# Minibinder variants against a Bacillota ribonucleotide reductase stimulatory protein

The site on this ribonucleotide reductase stimulatory protein from Bacillota posed a mixed chemical problem. Aspartates and polar loops lay among a few hydrophobic side chains, so a binder had to cover the nonpolar surface while compensating for the water it displaced from charged and polar groups. All structures and binding effects described here came from computation, and none was measured.

Target sequence, possibly a single domain of the protein: MKIAFYSITGQTKRFIKKTELQAYEISDTDPDYEMGAPYVLVVPAYDDDMMDAVIDFLNYKSNAQNLVGVAGGGNRNFNDLYIHTAKDIARGLNVPVIFDFEFNGTDSDVKNFRKVVEQLESKQSRYRQSNIL

Starting minibinder, 77 residues: NQIQRTERAITLFQELMVTLAGMKQRAKRDLAQTSDGGERAALIAAIKMNHDGFHVLKRRVKSAKKVLARLRAAAAQ

Computed backbone of the complex, before any changes:
């Protein structure tokens, strides 16, 4: 399962590094990179105008169609706005919010995220096999 | 337009740097008035987080300004 992420203050990047999973960091200045296969997106919660690079990435080639889930990094002090960016993207592209964590995540968050990604990979494989049959 | 995207990124990151600096100063003031150990630990963590975020953005702004200069030079050719 491929991963794309965006980080503003470094918290999301630290989370991804702790997972030791291969991941593409969405560029502020050149976001036009095609994932080419099913992937999950990991984003922090910020105002929409801070997310221009993410929106450009999602609109590039097949990236919207290949998205299978969104994870949100946030701060629970925002209450209803907790991980709102991830929720908004997931709703707009009709994919689930698959995971959430605060700041750069706990060791438990890192372990659990790896499990969620593995489970999504297994679901994608079973779905493709079922459609063949 | 990549020039416009880069210009917007610089502006927005600089505005966020001002916000993080303010949040750091607010947390420092609150820490000076807080005696509860758990609340103090949370404020110390908030100060570090806002400080680190400020410097991450400072580096991103510096990098984005270099990109912007290259894009403007290429457009002038």
């Amino acid at each position: 399962m491929k991963i794309a992420f965006y980080s503003i203050t470094g918290q999301t990047k630290r989370f991804i590094k702790k997972t030791e999973l291969q991941a593409y960091e969405i560029s502020d200045t050149d976001p036009d990179y095609e994932m080419g296969a099913p992937y999950v997106l990991v984003v922090p919660a910020y105002d929409d105008d801070m997310m221009d690079a993410v929106i450009d990435f999602l609109n590039y080639k097949s990236n919207a169609q290949n998205l299978v889930g969104v994870a949100g990094g946030g701060n629970r002090n925002f209450n209803d706005l907790y991980i709102h960016t991830a929720k908004d993207i997931a709703r707009g592209l009709n994919v689930p919010v698959i995971f959430d964590f605060e700041f750069n995540g706990t060791d438990s968050d890192v372990k659990n995220f790896r499990k969620v990604v593995e489970q999504l990979e297994s679901k994608q494989s079973r779905y493709r096999q079922s459609n063949i049959l | 337009n990549q020039i416009q995207r880069t210009e917007r990124a610089i502006t927005l990151f600089q505005e966020l740097m001002v916000t993080l600096a303010g949040m750091k100063q607010r947390a420092k003031r609150d820490l000076a008035q807080t005696s509860d150990g758990g609340e103090r630990a949370a404020l110390i963590a908030a100060i570090k987080m806002n400080h680190d975020g400020f410097h991450v953005l400072k580096r991103r702004v510096k990098s984005a300004k270099k990109v912007l200069a290259r894009l403007r030079a290429a457009a002038a050719q």

The binder met the site with two helices. Helix 1 lay against target residues including Asp28, Thr29, Met50 and Asp52, while helix 2 crossed the target loop around Ile8 and extended to Phe103. Each design was made from, and compared with, the best sequence so far, called the incumbent.

Design 1. L12I left computed binding about level, and the starting sequence remained the incumbent. Binder Leu12 had rested against target Asp49 and Met50. Isoleucine has the same size and a similar hydrophobicity, which may explain the tolerance, but the variant could not be placed reliably enough to tell whether those contacts survived.

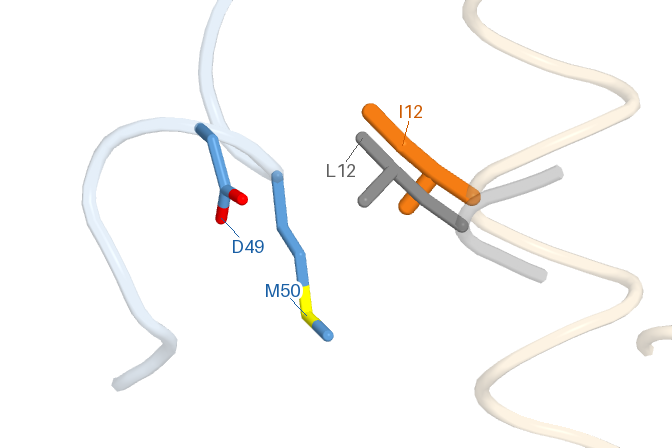
L12I beside target Asp49 and Met50, with the old side chain in gray, the new one in orange and target residues in blue. In every panel, a dashed line is a polar contact in that particular model; the discussion ignores those that don't recur across predictions.

Design 2. R60V ranked worse and was dropped. Binder Arg60 had hydrogen-bonded to the backbone of target Ser7 and Ile8, packed against Ile8 and formed a salt bridge with Asp28. The variant's binding geometry was uncertain, but a short, nonpolar valine can supply neither the charge nor the side-chain hydrogen bonds, which probably accounted for the decline.

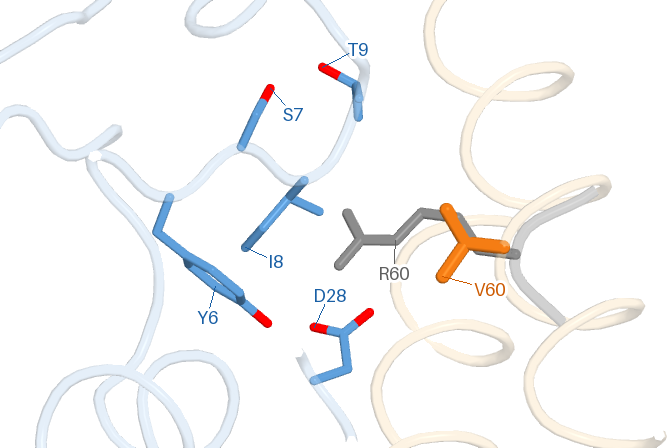
R60V laid onto the earlier design's pose, near target Ser7, Ile8 and Asp28.

Design 3. With R5L and V67H together, computed binding went down, and neither was kept. Binder Arg5 had contacted target Pro31 and paired with Asp56, while binder Val67 had lain against target Thr29. No dependable model of the complex emerged. Losing the salt bridge or crowding Thr29 with a histidine ring could each have been responsible.

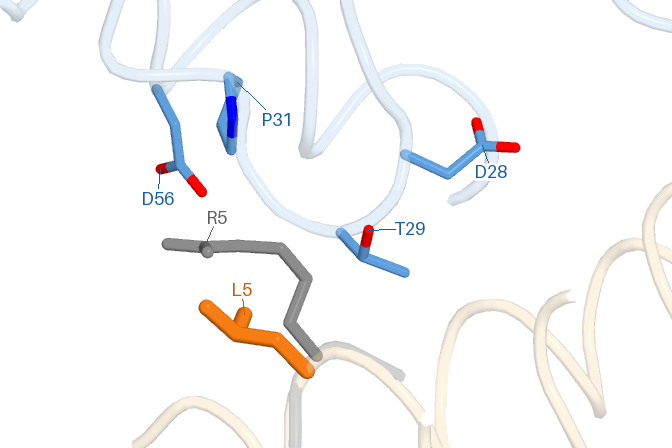
R5L superimposed on the earlier design's pose, with target Asp28, Thr29, Pro31 and Asp56.

Design 4. The combination of L12F and R60S was computed to be unfavorable and was set aside. It put a larger ring where binder Leu12 had met target Asp49 and Met50, and removed the arginine that linked the target's loop backbone to Asp28. The new contacts were unresolved. Design 2 made the missing arginine a plausible cause, leaving the effect of phenylalanine unknown.

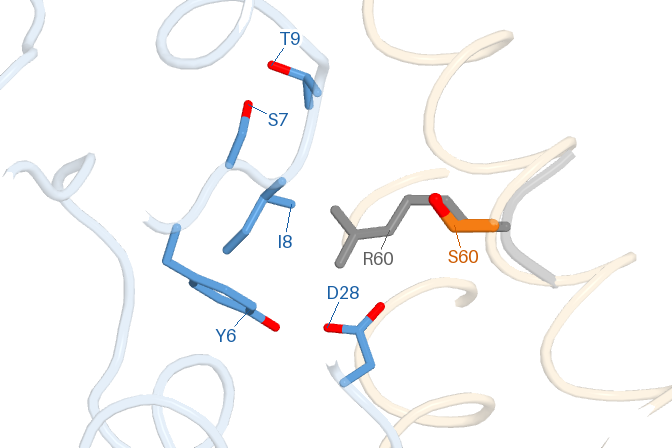
R60S overlaid on the earlier design's pose, beside target Ser7, Ile8 and Asp28.

Design 5. R60K ranked far better and became the incumbent. Binder Lys60 retained the salt bridge to target Asp28, the hydrogen bond to the Ser7 backbone and the packing against Ile8. It gave up the hydrogen bond to Ile8 but now also packed against Asp28, and binder Val56 gained contact with target Gly10. Lysine's compact charged tip may have fitted this spot better than arginine's broad guanidinium group, even at the price of a hydrogen bond.

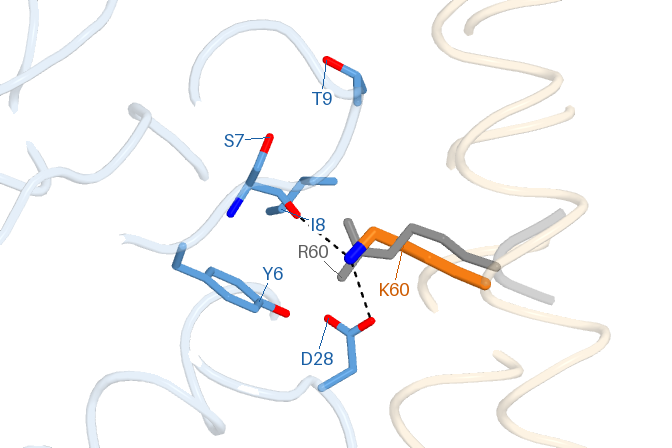
R60K with target Tyr6, Ser7, Ile8, Thr9 and Asp28.

Design 6. Q2R with R8K raised computed binding, and both were carried forward. Binder Arg2 hydrogen-bonded to the backbone of target Thr29, as glutamine had. Binder Lys8 preserved the salt bridge to target Asp52 and added packing against Asp49. Meanwhile, binder Arg5 gained packing against target Asp56 but left Pro31, and binder Thr6 lost contact with target Thr29. Extra positive charge near an acidic surface or a better fit at position 8 could explain the gain, but the two were not separated.

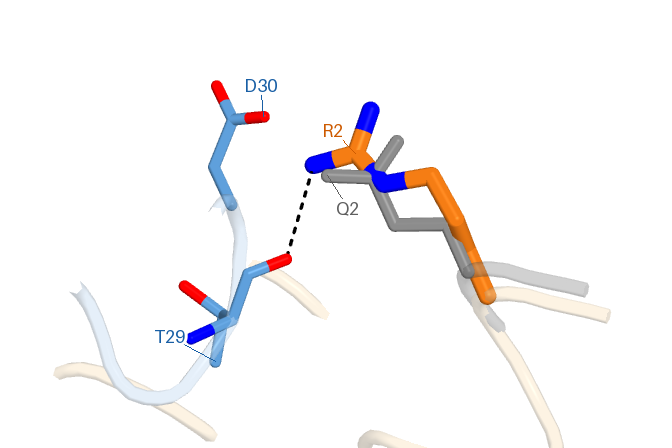
Q2R next to target Thr29 and Asp30.

Design 7. The variant carrying R2H and V56T was expected to be a weaker binder and was not retained. Binder His2 lost the hydrogen bond to target Thr29 and only grazed Asp30, while binder Arg5 stopped packing against target Asp56. Binder Thr56 stayed against target Thr9 and hydrogen-bonded to its backbone, but lost valine's contact with Gly10. The new hydrogen bond apparently did not make up for the combined losses.

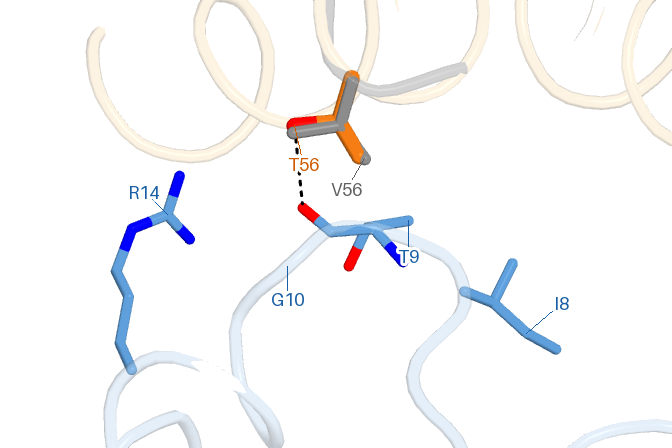
V56T among target Ile8, Thr9, Gly10 and Arg14.

Design 8. Computed binding fell sharply with L12W and K60A, so the incumbent stood. Alanine could not reproduce the polar links from binder Lys60 to target Ser7 and Asp28, and tryptophan may have been too bulky for the place of binder Leu12 beside target Asp49 and Met50. Without a trustworthy structure, both explanations remained inferences.

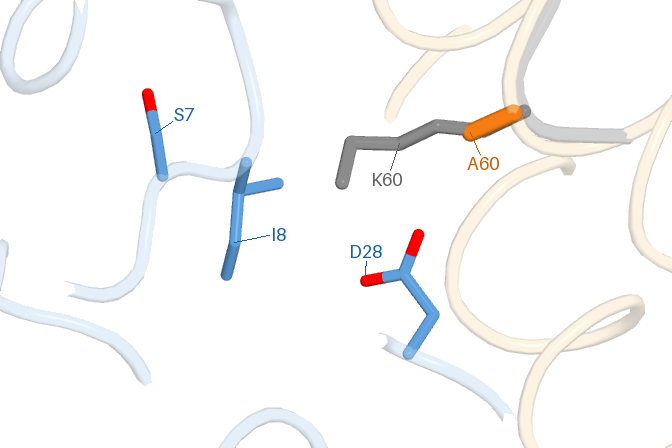
K60A placed on the earlier design's pose, with target Ser7, Ile8 and Asp28.

Design 9. R2G was computed to be unfavorable and was discarded. Binder Arg2 had hydrogen-bonded to the backbone of target Thr29, whereas glycine made no lasting contact. As in design 7, binder Arg5 also lost its packing against target Asp56. This single substitution suggested that a long hydrogen-bond donor was useful here, although glycine may also have loosened the start of the helix.

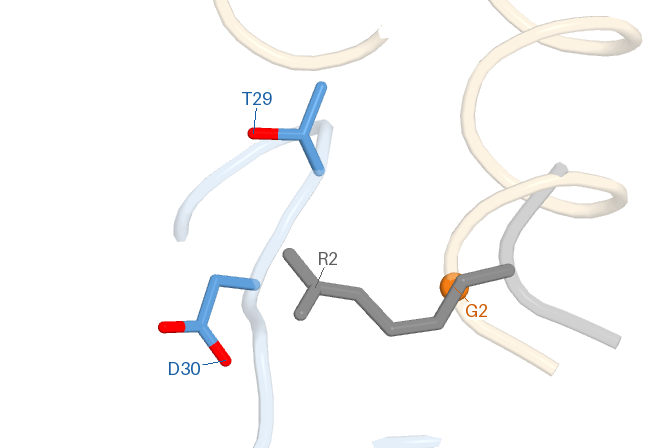
R2G alongside target Thr29 and Asp30.

Design 10. D52L plus V56R ranked worse, and the incumbent was unchanged. Binder position 52 only brushed target Thr9 and Arg14, whether as aspartate or leucine. Binder Arg56 kept valine's packing against target Thr9 and Gly10, and added hydrogen bonds to the Ser7 and Ile8 backbone and a salt bridge to Glu25. However, it also came close to the positive charge of target Lys13. That repulsion, the cost of stripping water from arginine, or the removal of a negative charge near target Arg14 may have outweighed the additions.

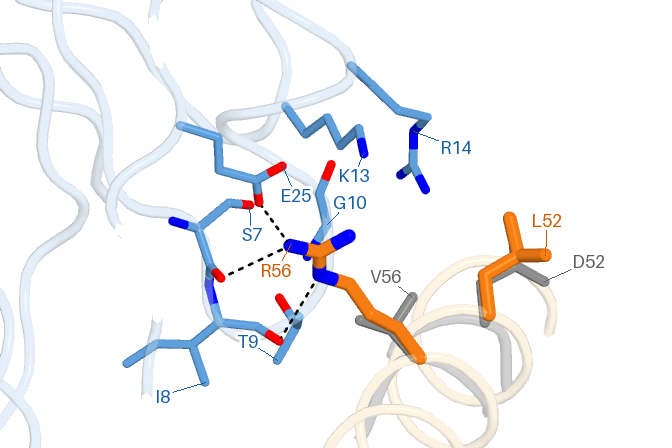
V56R and D52L with target residues including Thr9, Gly10, Lys13, Arg14 and Glu25.

Design 11. K8H and L20Y gave what was expected to be a much weaker binder, and both were left behind. Binder His8 lost the salt bridge to target Asp52 and made only glancing contact there and at Asp49. Binder Tyr20 settled against target Thr9, which leucine had scarcely reached, and hydrogen-bonded to Tyr46. Binder Arg5 and Leu57 also gained contacts with target Pro31 and Thr9, respectively. Histidine is mostly uncharged at neutral pH, so the lost ion pair was a likely contributor, though a penalty from the bulky tyrosine could not be excluded.

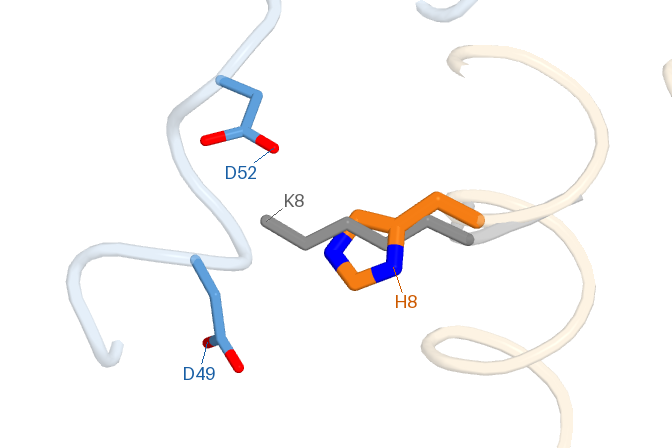
K8H facing target Asp49 and Asp52.

Design 12. With A9I, computed binding went up, making this design the incumbent. Binder Ala9 had made no consistent contact, and isoleucine touched target Met50 only lightly. So small a change in contacts did not readily explain the result. The larger hydrophobic side chain may have filled space beside the interface or supported neighboring binder residues.

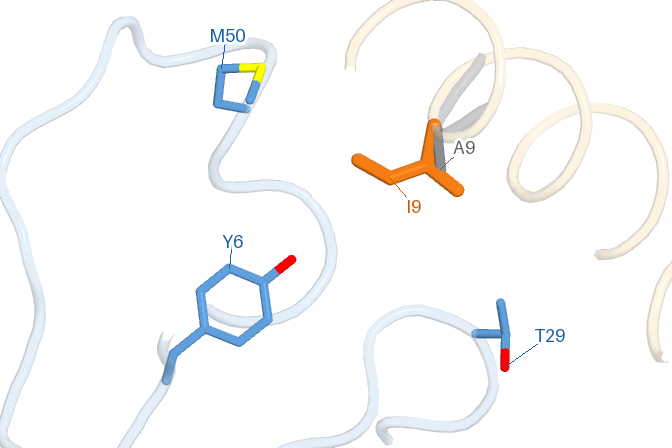
A9I near target Tyr6, Thr29 and Met50.

Design 13. K60Q ranked far worse and was rejected. Binder Lys60 had engaged target Ser7, Ile8 and Asp28, and no reliable arrangement was found for its replacement. Glutamine is fairly long and can donate hydrogen bonds, but it is neutral. This single substitution therefore suggested that polarity alone was insufficient and that the positive charge facing target Asp28 mattered.

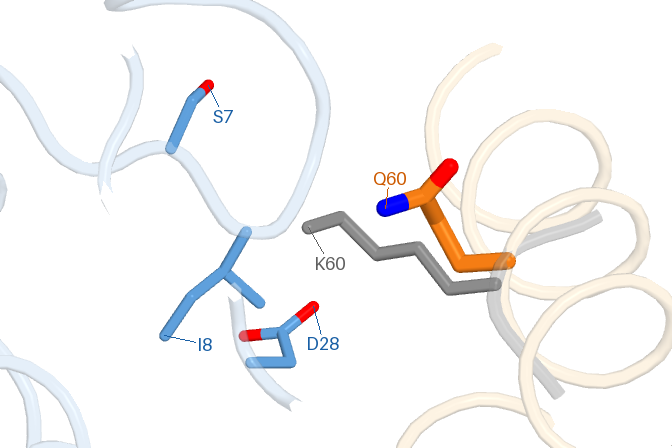
K60Q beside target Ser7, Ile8 and Asp28.

Design 14. Together, R2K and K60D were computed to be strongly unfavorable, and neither was adopted. The modelled complex was too uncertain to show whether binder Lys2 kept arginine's hydrogen bond to target Thr29. Aspartate at binder position 60 reversed the charge that had paired with target Asp28. Repulsion there would fit the earlier results at this position, so the design said little about lysine at position 2.

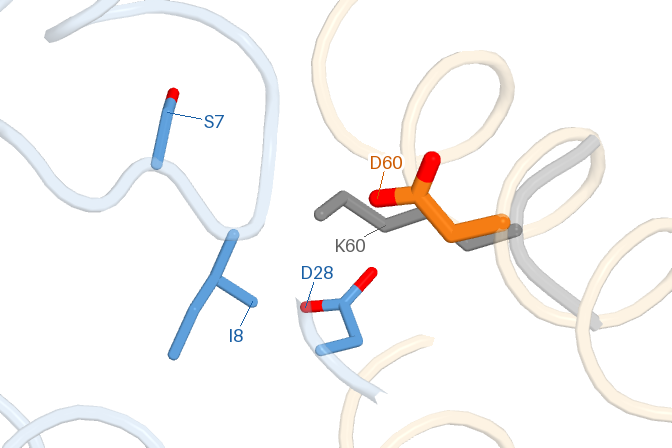
K60D mapped onto the earlier design's pose, near target Ser7, Ile8 and Asp28.

Design 15. Computed binding went down with K8H and F13H, leaving the incumbent in place. Binder His8 again lacked the salt bridge to target Asp52. Binder Phe13 had packed against target Asp28 and Met50, whereas histidine merely skimmed them, along with Tyr6 and Ile8. Binder Arg5 and Lys60 also lost packing against target Asp56 and Asp28, respectively. Both substitutions thinned the interface, and either could have caused the decline.

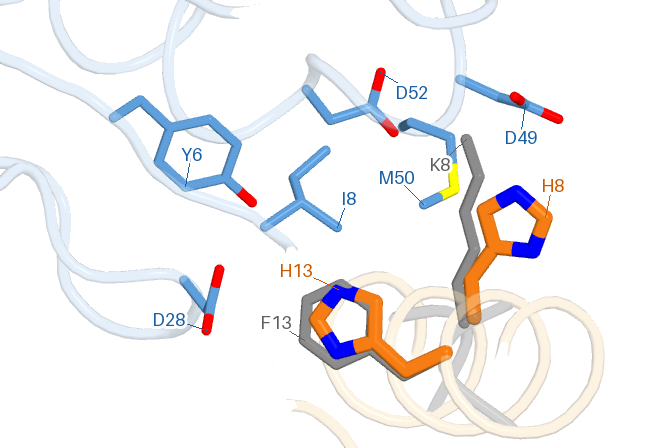
F13H and K8H with target Tyr6, Ile8, Asp28, Asp49, Met50 and Asp52.

Design 16. L12M combined with V56R ranked far worse and was not carried forward. Binder Met12 lay against target Asp49 and Met50, as leucine had. Binder Arg56 repeated its contacts from design 10, including the salt bridge to target Glu25 and the close approach to Lys13. A second decline cast suspicion on arginine at this position, although it was never tested alone and the more flexible methionine may have carried its own cost.

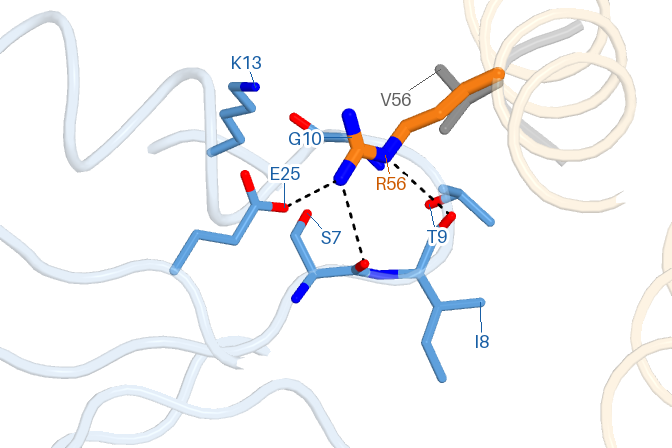
V56R among target Ser7, Ile8, Thr9, Gly10, Lys13 and Glu25.

Design 17. M49I was computed to be roughly neutral, so methionine stayed. In the incumbent, binder Met49 contacted target Gln11 and Phe103. Isoleucine kept only the Phe103 contact, while binder Leu57 gained one with target Thr9. Either hydrophobic side chain appeared adequate beside the target's aromatic ring.

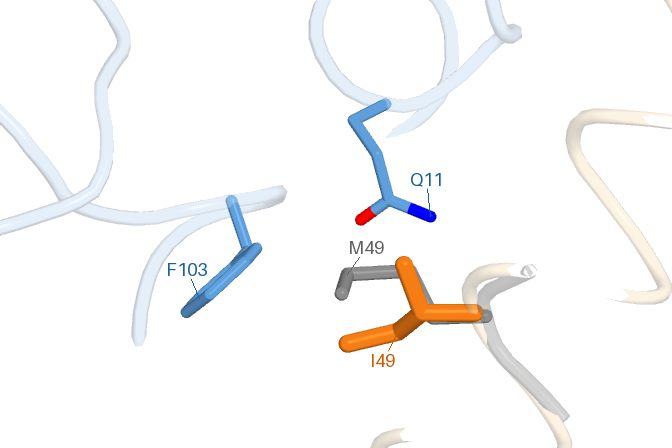
M49I next to target Gln11 and Phe103.

Design 12 was the best of the series, carrying Q2R, R8K, A9I and R60K. It ranked far better than the starting sequence, and its interface was predicted with confidence.

Final sequence: NRIQRTEKIITLFQELMVTLAGMKQRAKRDLAQTSDGGERAALIAAIKMNHDGFHVLKRKVKSAKKVLARLRAAAAQ

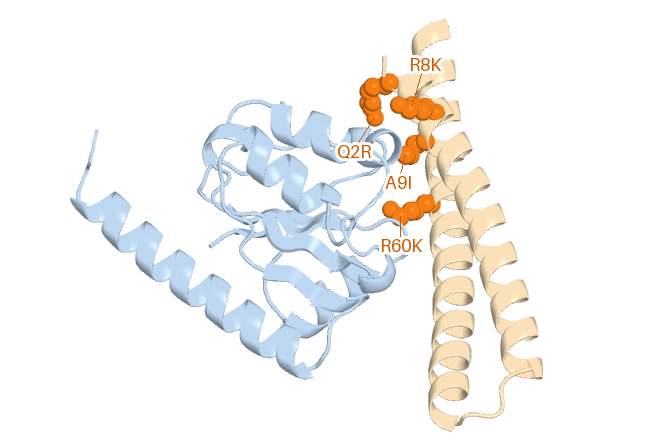
The whole final complex, with the target in pale blue, the binder in pale orange and the side chains that differ from the start as orange spheres.

The predictions favored a binder that met the target's aspartates with positive side chains and covered the nearby nonpolar surface with hydrophobic ones. The clearest preference was for lysine at binder position 60, linking target Asp28 to the Ser7 backbone. Arginine ranked well below it, and every design without a positive charge there ranked worse than its incumbent. On helix 1, the preferred arrangement had binder Arg2 at the backbone of target Thr29, with binder Arg5 and Lys8 paired with target Asp56 and Asp52, respectively. The evidence for positions 5 and 8 came only from paired substitutions.

For packing, the favored binder placed Leu12 and Phe13 against target Met50, with isoleucine preferred to alanine nearby at position 9. Its Val56 and Leu57 covered the target loop from Ile8 to Gly10, its Met49 met target Phe103, and its Val67 met target Thr29. Isoleucine was tolerated at binder positions 12 and 49. The predictions argued against neutralizing or reversing the charge at position 60 and against glycine at position 2. More tentatively, they disfavored histidine at position 8 and arginine at position 56, where added polar contacts came with a like charge close to target Lys13.